# Exploring a minibinder interface with a bacterial methyltransferase

The target is a bacterial class I SAM-dependent methyltransferase.

Target sequence: VRQDVRDQYAKGRHVLNLFSYTGAFSVIAASEASSTTSVDLANRSRSLTEENFGLNAIDPKSQYIYVMDTFDFYKYAARHGHSYDTIVIDPPSFARNKKRTFSVQKDYDKLITGALNILSSEGTLLLCTNASVYPLKQFKNTIKKTLEESGVDYELTEVMGLPKDFKTHPHYKPSKYLKAVFVNIRH

Starting minibinder: SPELLILIIFLNRFMREGAMTEEDKKEFEKLVEAARKRIISEDESARRFRELAQRVFERYEQNQ

This is the structural model for those sequences.
């Protein structure tokens, strides 16, 4: 008997997808999730996400799309009492808008602490980066330090990069590839 | 396994960065639909996403 990963991270859950771009993660989750919410600052992310939901015949009623800065979204969601069971975070390495500058190596802790404020009492974070200057060990240490300082109980359930058999060039540093840490949190 | 989710996130990032051809985008959309409908197993979905990711990644590295 095989468990689909969506049963672990989406089924019956309110799923928040930050830096969502095409909304593909939300589309995959939507068939089992109680709701999906997609947040991206790019205007074209809304149209891409709506198109993907339409192509998949997904009822838009429980699928929410916001074109917002993530930190502004955190304030909005907290103010309105919104809570999420699974939060996916896949930020760019660097971003600037008129309000703030974001650097993944410097500011990832703020993405985590903001997410904790709107994460349900037994929730899951899927934390990603592909920044070449942010090695997996340093990324993992930042996650652990941030969660320990926040006083939550946590368990890292997966620490992953590209699949082990994925063919890569020998001269391309592993740090340029996607790195992901999956965390269960109780608070 | 979480491999399926990671491959989707990886390809979504390449789409955002403009690293995918129109043919790659069409294949990605087909794979997302197949995975959502659960027509094929999670392992088979992951294998197909991996093959696409491998091709996109190799082309991206050649252009570095």
């Amino acid at each position: 008997v095989r468990q689909d990963v969506r049963d672990q991270y989406a089924k019956g859950r309110h799923v928040l997808n930050l830096f969502s771009y095409t909304g593909a993660f939300s589309v995959i989750a939507a068939s089992e999730a109680s709701s999906t919410t997609s947040v991206d600052l790019a205007n074209r992310s809304r149209s891409l996400t709506e198109e993907n939901f339409g192509l998949n015949a997904i009822d838009p009623k429980s699928q929410y799309i916001y074109v917002m800065d993530t930190f502004d979204f955190y304030k909005y969601a907290a103010r309105h009492g919104h809570s999420y069971d699974t939060i996916v975070i896949d930020p760019p390495s660097f971003a600037r808008n008129k309000k703030r500058t974001f650097s993944v190596q410097k500011d990832y802790d703020k993405l985590i602490t903001g997410a904790l404020n709107i994460l349900s009492s037994e929730g899951t974070l899927l934390l990603c980066t592909n920044a070449s200057v942010y090695p997996l060990k340093q990324f993992k240490n930042t996650i652990k330090k941030t969660l320990e300082e926040s006083g939550v109980d946590y368990e890292l359930t997966e620490v992953m990069g590209l699949p082990k058999d994925f063919k890569t060039h020998p001269h391309y540093k592993p740090s340029k590839y996607l790195k992901a840490v999956f965390v269960n949190i109780r608070h | 396994s979480p491999e399926l989710l990671i491959l989707i996130i990886f390809l979504n990032r390449f789409m955002r960065e403009g690293a995918m051809t129109e043919e790659d985008k069409k294949e990605f959309e087909k794979l997302v639909e197949a995975a959502r409908k659960r027509i094929i197993s999670e392992d088979e979905s992951a294998r197909r996403f991996r093959e696409l990711a491998q091709r996109v990644f190799e082309r991206y590295e050649q252009n570095q």

Every structure and binding outcome here is a computational prediction, and none comes from an experiment.

## Helix 1 and its neighbors

What happens with tyrosine in place of the binder's Asn12, which hydrogen-bonds to the target's Thr22 and the backbone of Ser20 and Thr22? The modelled interface deteriorates sharply. Tyrosine bonds to the backbone of target Ser20 and Tyr21 but merely rests against Thr22, suggesting that the compact amide fits this loop better.

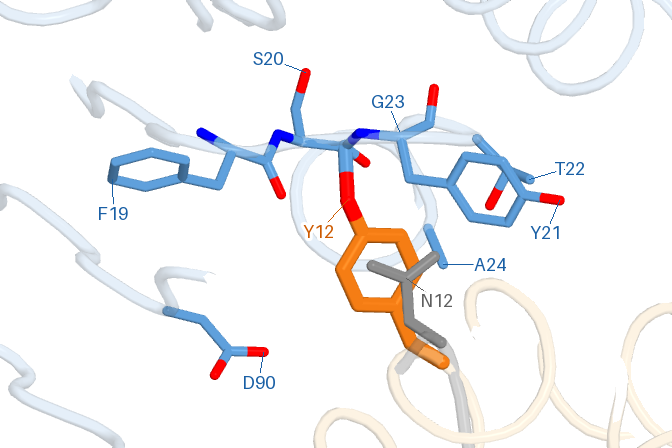
Tyrosine (orange) in place of Asn12 (gray), beside target Ser20, Tyr21 and Thr22 (blue). In every panel, a dashed line is a polar contact in that particular model; a bond that most other predictions lack is treated as absent in the text.

How does tyrosine fare in place of binder Ile8, which sits against target Ala24 and Ile28? The change is expected to hurt. The ring keeps Ile28 but loses Ala24, so a branched aliphatic side chain probably matches this nonpolar patch better.

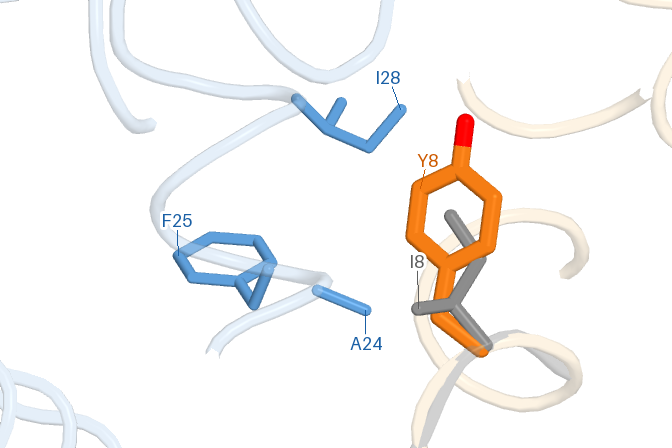
Tyrosine in place of Ile8, near target Ala24 and Ile28.

What about methionine in place of both Phe28 and Glu29, with glutamate in place of Arg50? Binder Phe28 touches target Ala24, Glu29 grazes Asn52 and Leu55, and Arg50 pairs with Asp165 while leaning on Phe166. The predicted effect is negative. Met29 settles onto Asn52 and Leu55, but Met28 hardly reaches Ala24, and Glu50 puts a negative charge beside Asp165. Lost packing and repulsion could both contribute.

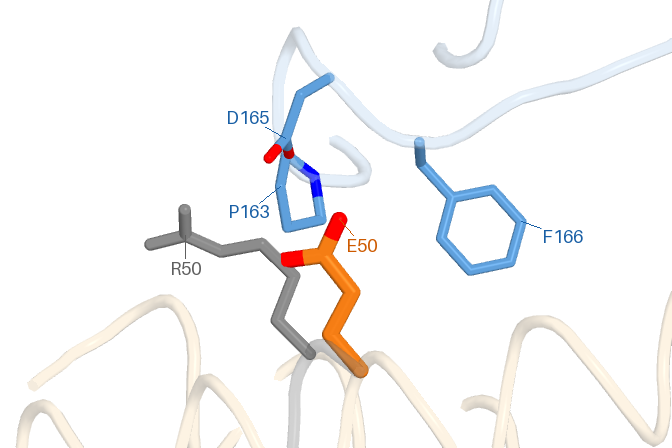
Glutamate in place of Arg50, near target Pro163, Asp165 and Phe166.

What follows from arginine in place of the loop-binding Asn12 and lysine in place of Arg16? Binder Arg16 bonds to the target's Phe19 backbone, lies against Tyr21 and forms a salt bridge with Asp40. The modelled interaction gets much weaker. Arg12 pairs with target Asp90 but gives up the Thr22 bonds, while Lys16 retains only Tyr21. A new salt bridge apparently cannot replace that polar network.

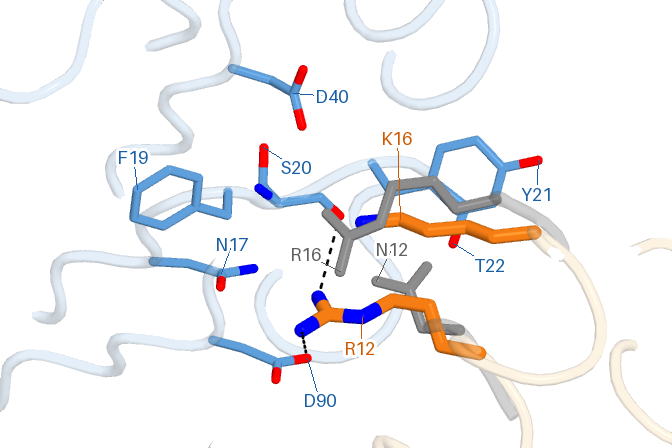
Arginine in place of Asn12 and lysine in place of Arg16, with target Tyr21, Asp40 and Asp90.

How does the binder respond to asparagine in place of Phe10, valine in place of Asn12 and tyrosine in place of Arg16? Phe10 contacts target Leu162, Phe166 and Leu178, and the other two hold the loop from Phe19 to Thr22. The variant is computed to be highly unfavorable. Its placement is too uncertain for contacts to explain the result.

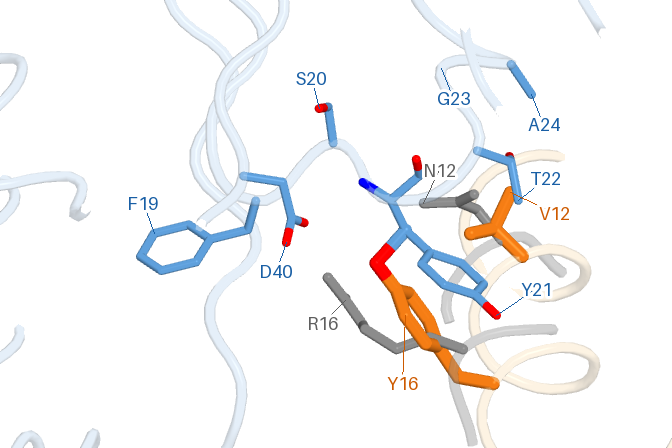
Tyrosine in place of Arg16 and valine in place of Asn12, with target Tyr21, Thr22 and Asp40.

## Helix 3 and the other helices

What comes of glutamine in place of Ile8 and histidine in place of Phe57? Ile8 covers target Ala24 and Ile28, while Phe57 meets target Phe166, Thr168, Tyr172 and Tyr177. The modelled interface deteriorates. Gln8 loses Ala24, and His57 bonds to the target's Lys167 backbone but loses Thr168 and Tyr172. Reduced nonpolar contact at either site may be responsible.

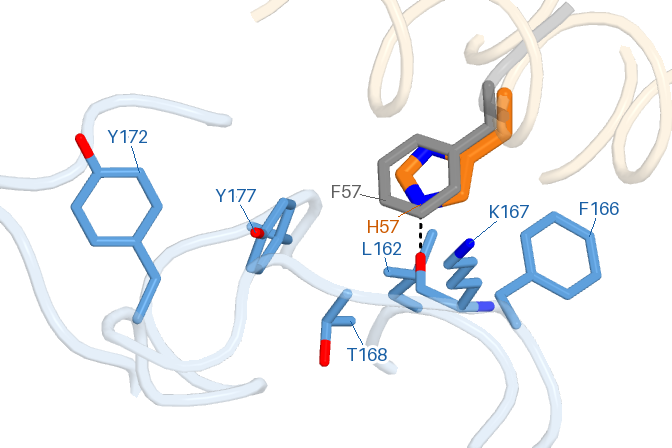
Histidine in place of Phe57, near target Phe166, Lys167 and Tyr177.

Binder Glu42 touches target Asp4, a like charge, and Val5, whose backbone it hydrogen-bonds. What does tryptophan do in its place? Predicted binding stays about level, and the change is not kept. Tryptophan touches both residues without the bond, so relief from repulsion may offset that loss.

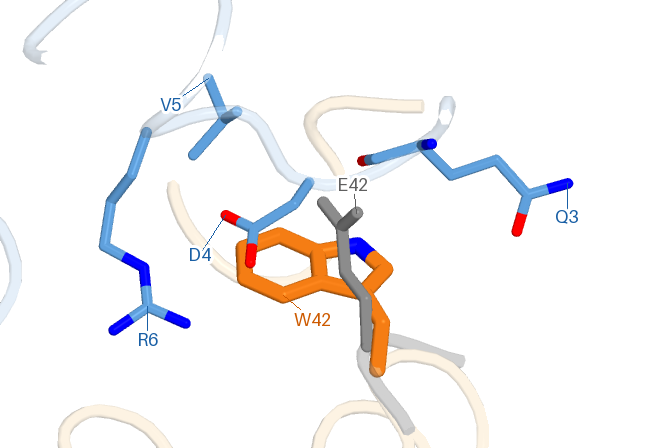
Tryptophan in place of Glu42, beside target Asp4 and Val5.

What if lysine goes in place of that Glu42, with phenylalanine in place of Asn12, the partner of target Ser20 and Thr22? The pair is expected to hurt badly, and no reliable bound arrangement emerges. Given the earlier tyrosine result, position 12 is the likelier cause, though this variant cannot isolate it.

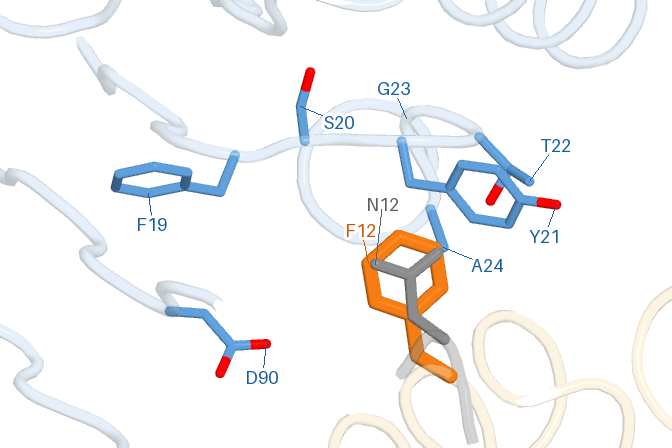
Phenylalanine in place of Asn12, with target Ser20, Tyr21 and Thr22.

And histidine in place of Glu42, beside target Asp4 and Val5, with serine in place of Arg50, the partner of target Asp165 and Phe166? The predicted effect is roughly neutral, so the starting sequence remains the working design. His42 touches only Asp4, and Ser50 just brushes Phe166. The Asp165 salt bridge seems dispensable in this combination.

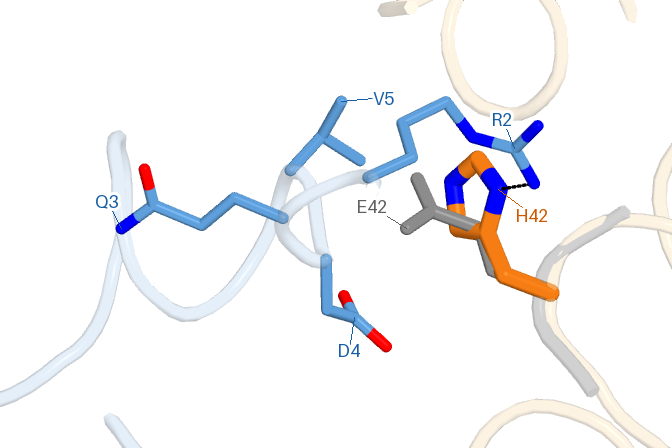
Histidine in place of Glu42, near target Asp4 and Val5.

What is the effect of aspartate in place of binder Gln54, which lies against target Phe166? The modelled interface improves, and this becomes the working design. Asp54 hydrogen-bonds to target Tyr172, and binder Ile6 and Leu7 gain contact with target Leu162, although binder Arg13 loses its bonds to Pro91 and Asn130. The benefit may come from the new bond or the wider repacking.

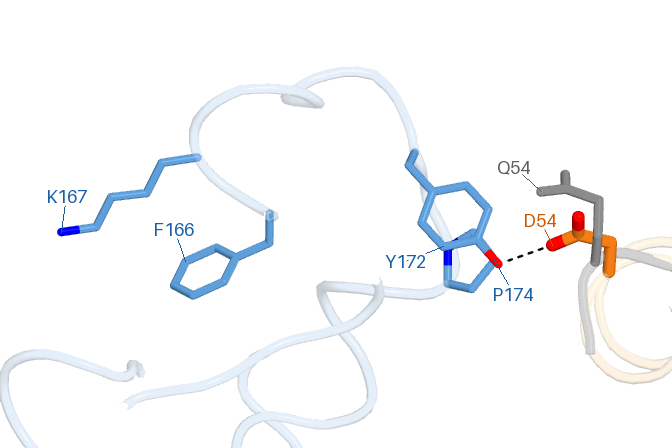
Aspartate in place of Gln54, near target Phe166 and Tyr172.

How do glutamine in place of Phe10, glutamate in place of Ile39 and leucine in place of Phe57 work together? Phe10 now touches target Leu162, Pro174 and Leu178, Phe57 touches target Lys173, Pro174 and Tyr177, and Ile39 has no lasting partner. The modelled interaction gets stronger, and all three are kept. Gln10 bonds to the Leu178 backbone, Leu57 meets target Tyr172, Lys176 and Tyr177, and binder Asp54 releases Tyr172. An amide can satisfy a backbone group as phenylalanine cannot, but no single change can take the credit.

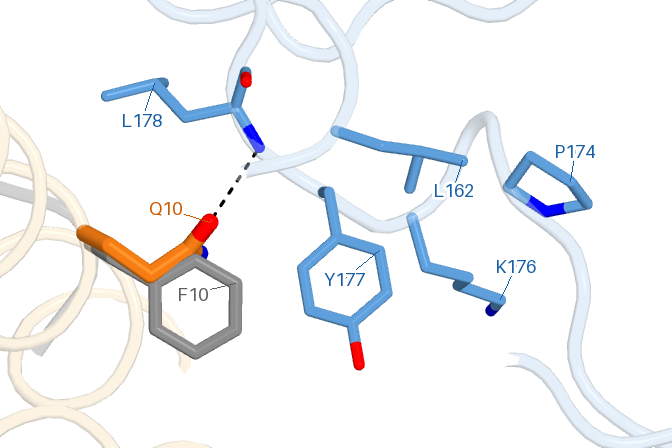
Glutamine in place of Phe10, near target Tyr177 and Leu178.

## Helix 2 and the target's N-terminal region

What happens with methionine in place of Val32 and tyrosine in place of Arg36? Val32 rests on target Val27 and Ile28, and Arg36 hydrogen-bonds to target Asn56. The pair is computed to be favorable and joins the working design. Met32 reaches target Ala24 and Val27, while Tyr36 spreads across Val27, Ser31, Asn56 and Ile58. Broader packing on this partly nonpolar surface plausibly outweighs the lost bonds.

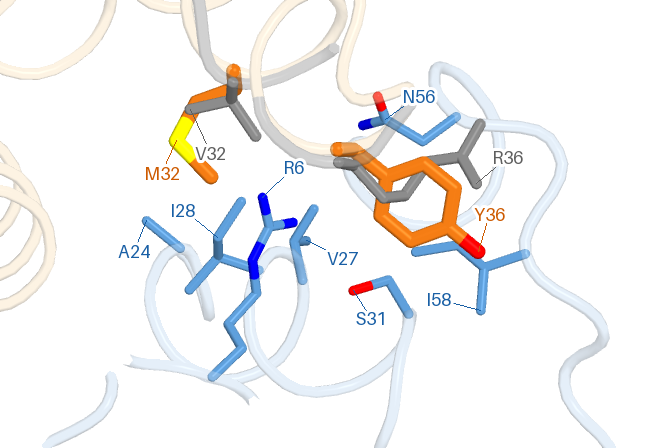
Tyrosine in place of Arg36 and methionine in place of Val32, with target Val27, Asn56 and Ile58.

What about valine in place of binder Glu42, still beside target Asp4 and Val5? Expected binding hardly moves, and Glu42 stays. Valine touches only Val5, again removing both a like-charge contact and a backbone bond, effects that may cancel.

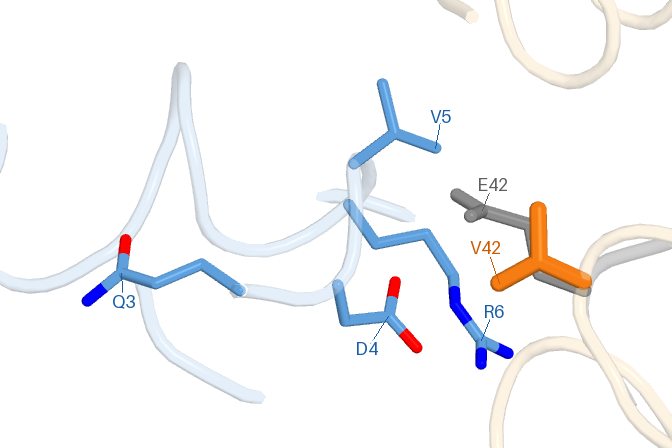
Valine in place of Glu42, beside target Asp4 and Val5.

## The nonpolar stretch of helix 1

Binder Leu7 has no consistent target contact in the working design, so what does isoleucine do in its place? The predicted effect is negative. Ile7 only skims target Phe166, and binder Tyr36 loses target Val27, but the contacts offer no clear explanation.

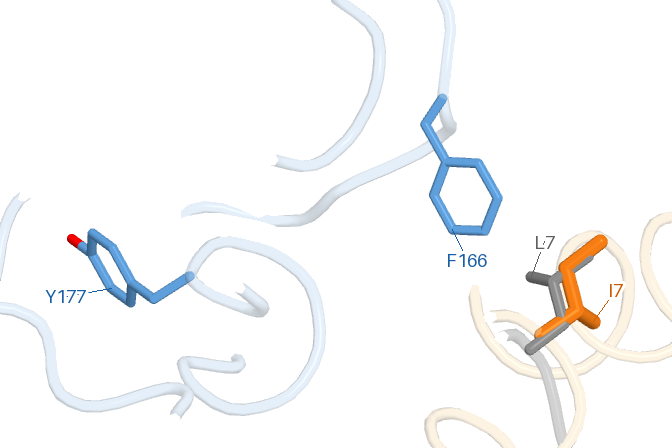
Isoleucine in place of Leu7, with target Phe166 and Tyr177.

How does alanine fare in place of binder Ile9, which nestles among target Phe25, Asp90, Cys128 and Leu178? The modelled interaction gets weaker. Alanine scarcely reaches Asp90 and Leu178 and loses the others, probably leaving the pocket underfilled.

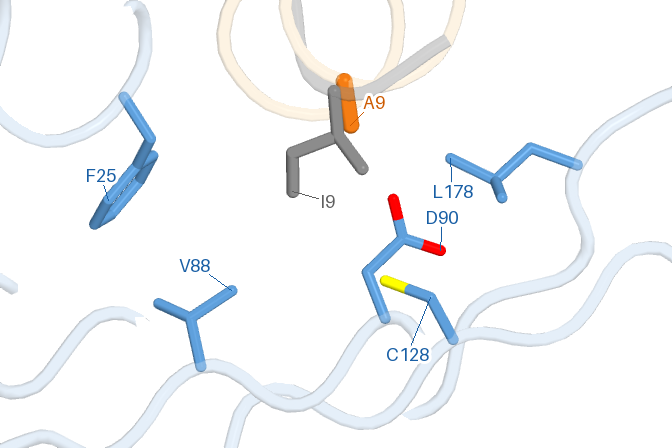
Alanine in place of Ile9, among target Phe25, Asp90, Cys128 and Leu178.

## Around the target's Arg6 and Asp90

What results from serine in place of Arg13, lysine in place of Arg38 and glutamate in place of Asp54? Arg13 engages target Asp90, Pro91 and Asn130, Arg38 bridges target Asp4 and Glu32 beside Arg6, and Asp54 now bonds to target His169 and Tyr177. Predicted binding is essentially unchanged, and none is kept. Ser13 bonds to Asn130, Lys38 preserves both bridges, and Glu54 finds no stable partner. Binder Arg16 switches from target Asp40 to Asp90, perhaps compensating.

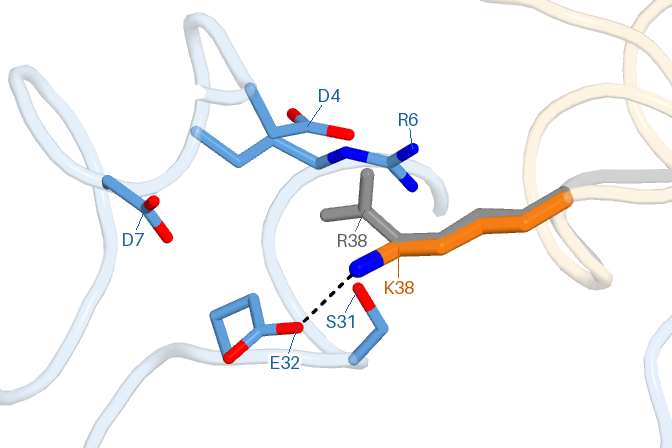
Lysine in place of Arg38, near target Asp4, Arg6 and Glu32.

What of leucine in place of that salt-bridging Arg38, with proline in place of binder Glu58, which has no regular target contact? Together they are expected to hurt. Leu38 touches target Arg2 but forfeits both bridges, while Pro58 gains no partner and may distort helix 3. Either could explain the result.

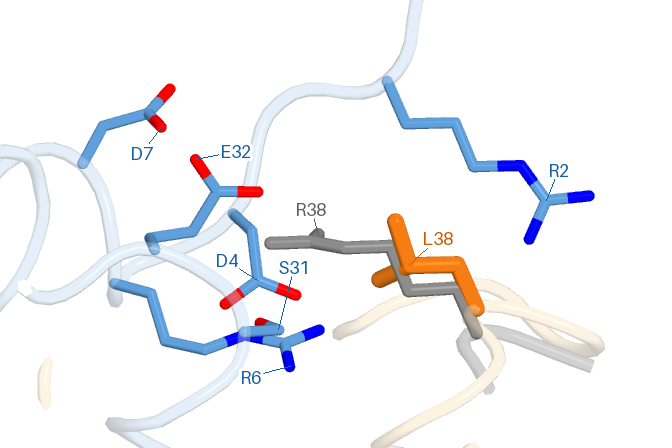
Leucine in place of Arg38, with target Arg2, Asp4 and Glu32.

What does methionine do in place of binder Ala35, whose backbone hydrogen-bonds to target Arg6? The modelled interface deteriorates severely. The bond survives and methionine adds packing against target Arg6 and Ile28, so the contacts do not explain the drop. Crowding is one possibility.

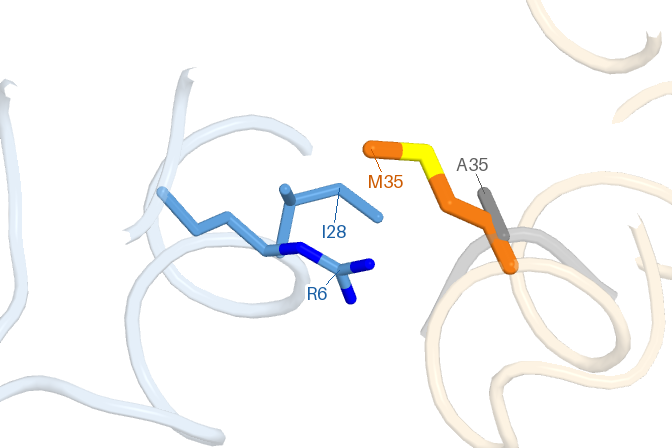
Methionine in place of Ala35, beside target Arg6 and Ile28.

## The whole interface

The best design carries Gln10, Met32, Tyr36, Glu39, Asp54 and Leu57. Its interface is modelled with confidence and predicted to be far better than the starting one.

Its sequence: SPELLILIIQLNRFMREGAMTEEDKKEFEKLMEAAYKREISEDESARRFRELADRVLERYEQNQ

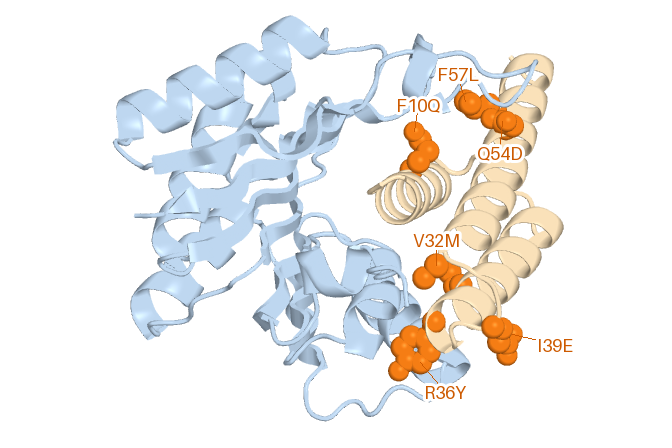
The final complex, with the target pale blue, the binder pale orange and side chains that differ from the start as orange spheres.

On binder helix 1, the predictions favor isoleucine at position 8 against target Ala24 and Ile28, and at position 9 in the pocket by target Phe25 and Cys128. They especially favor the small amide of Asn12 at the target's Ser20 to Thr22 loop, accompanied by binder Arg16. Helix 2 does best with a small Ala35 and the broad packing of Met32 and Tyr36. Aspartate is preferred to glutamine at position 54, while Gln10, Glu39 and Leu57 are supported only as a group. A positive residue at 38 appears to suit target Asp4 and Glu32, and position 42 is tolerant.

The predictions argue against replacing Asn12, shrinking Ile9, or using tyrosine at 8, methionine at 35 or isoleucine at 7. More tentatively, they discourage an acid beside target Asp165 and a proline within helix 3.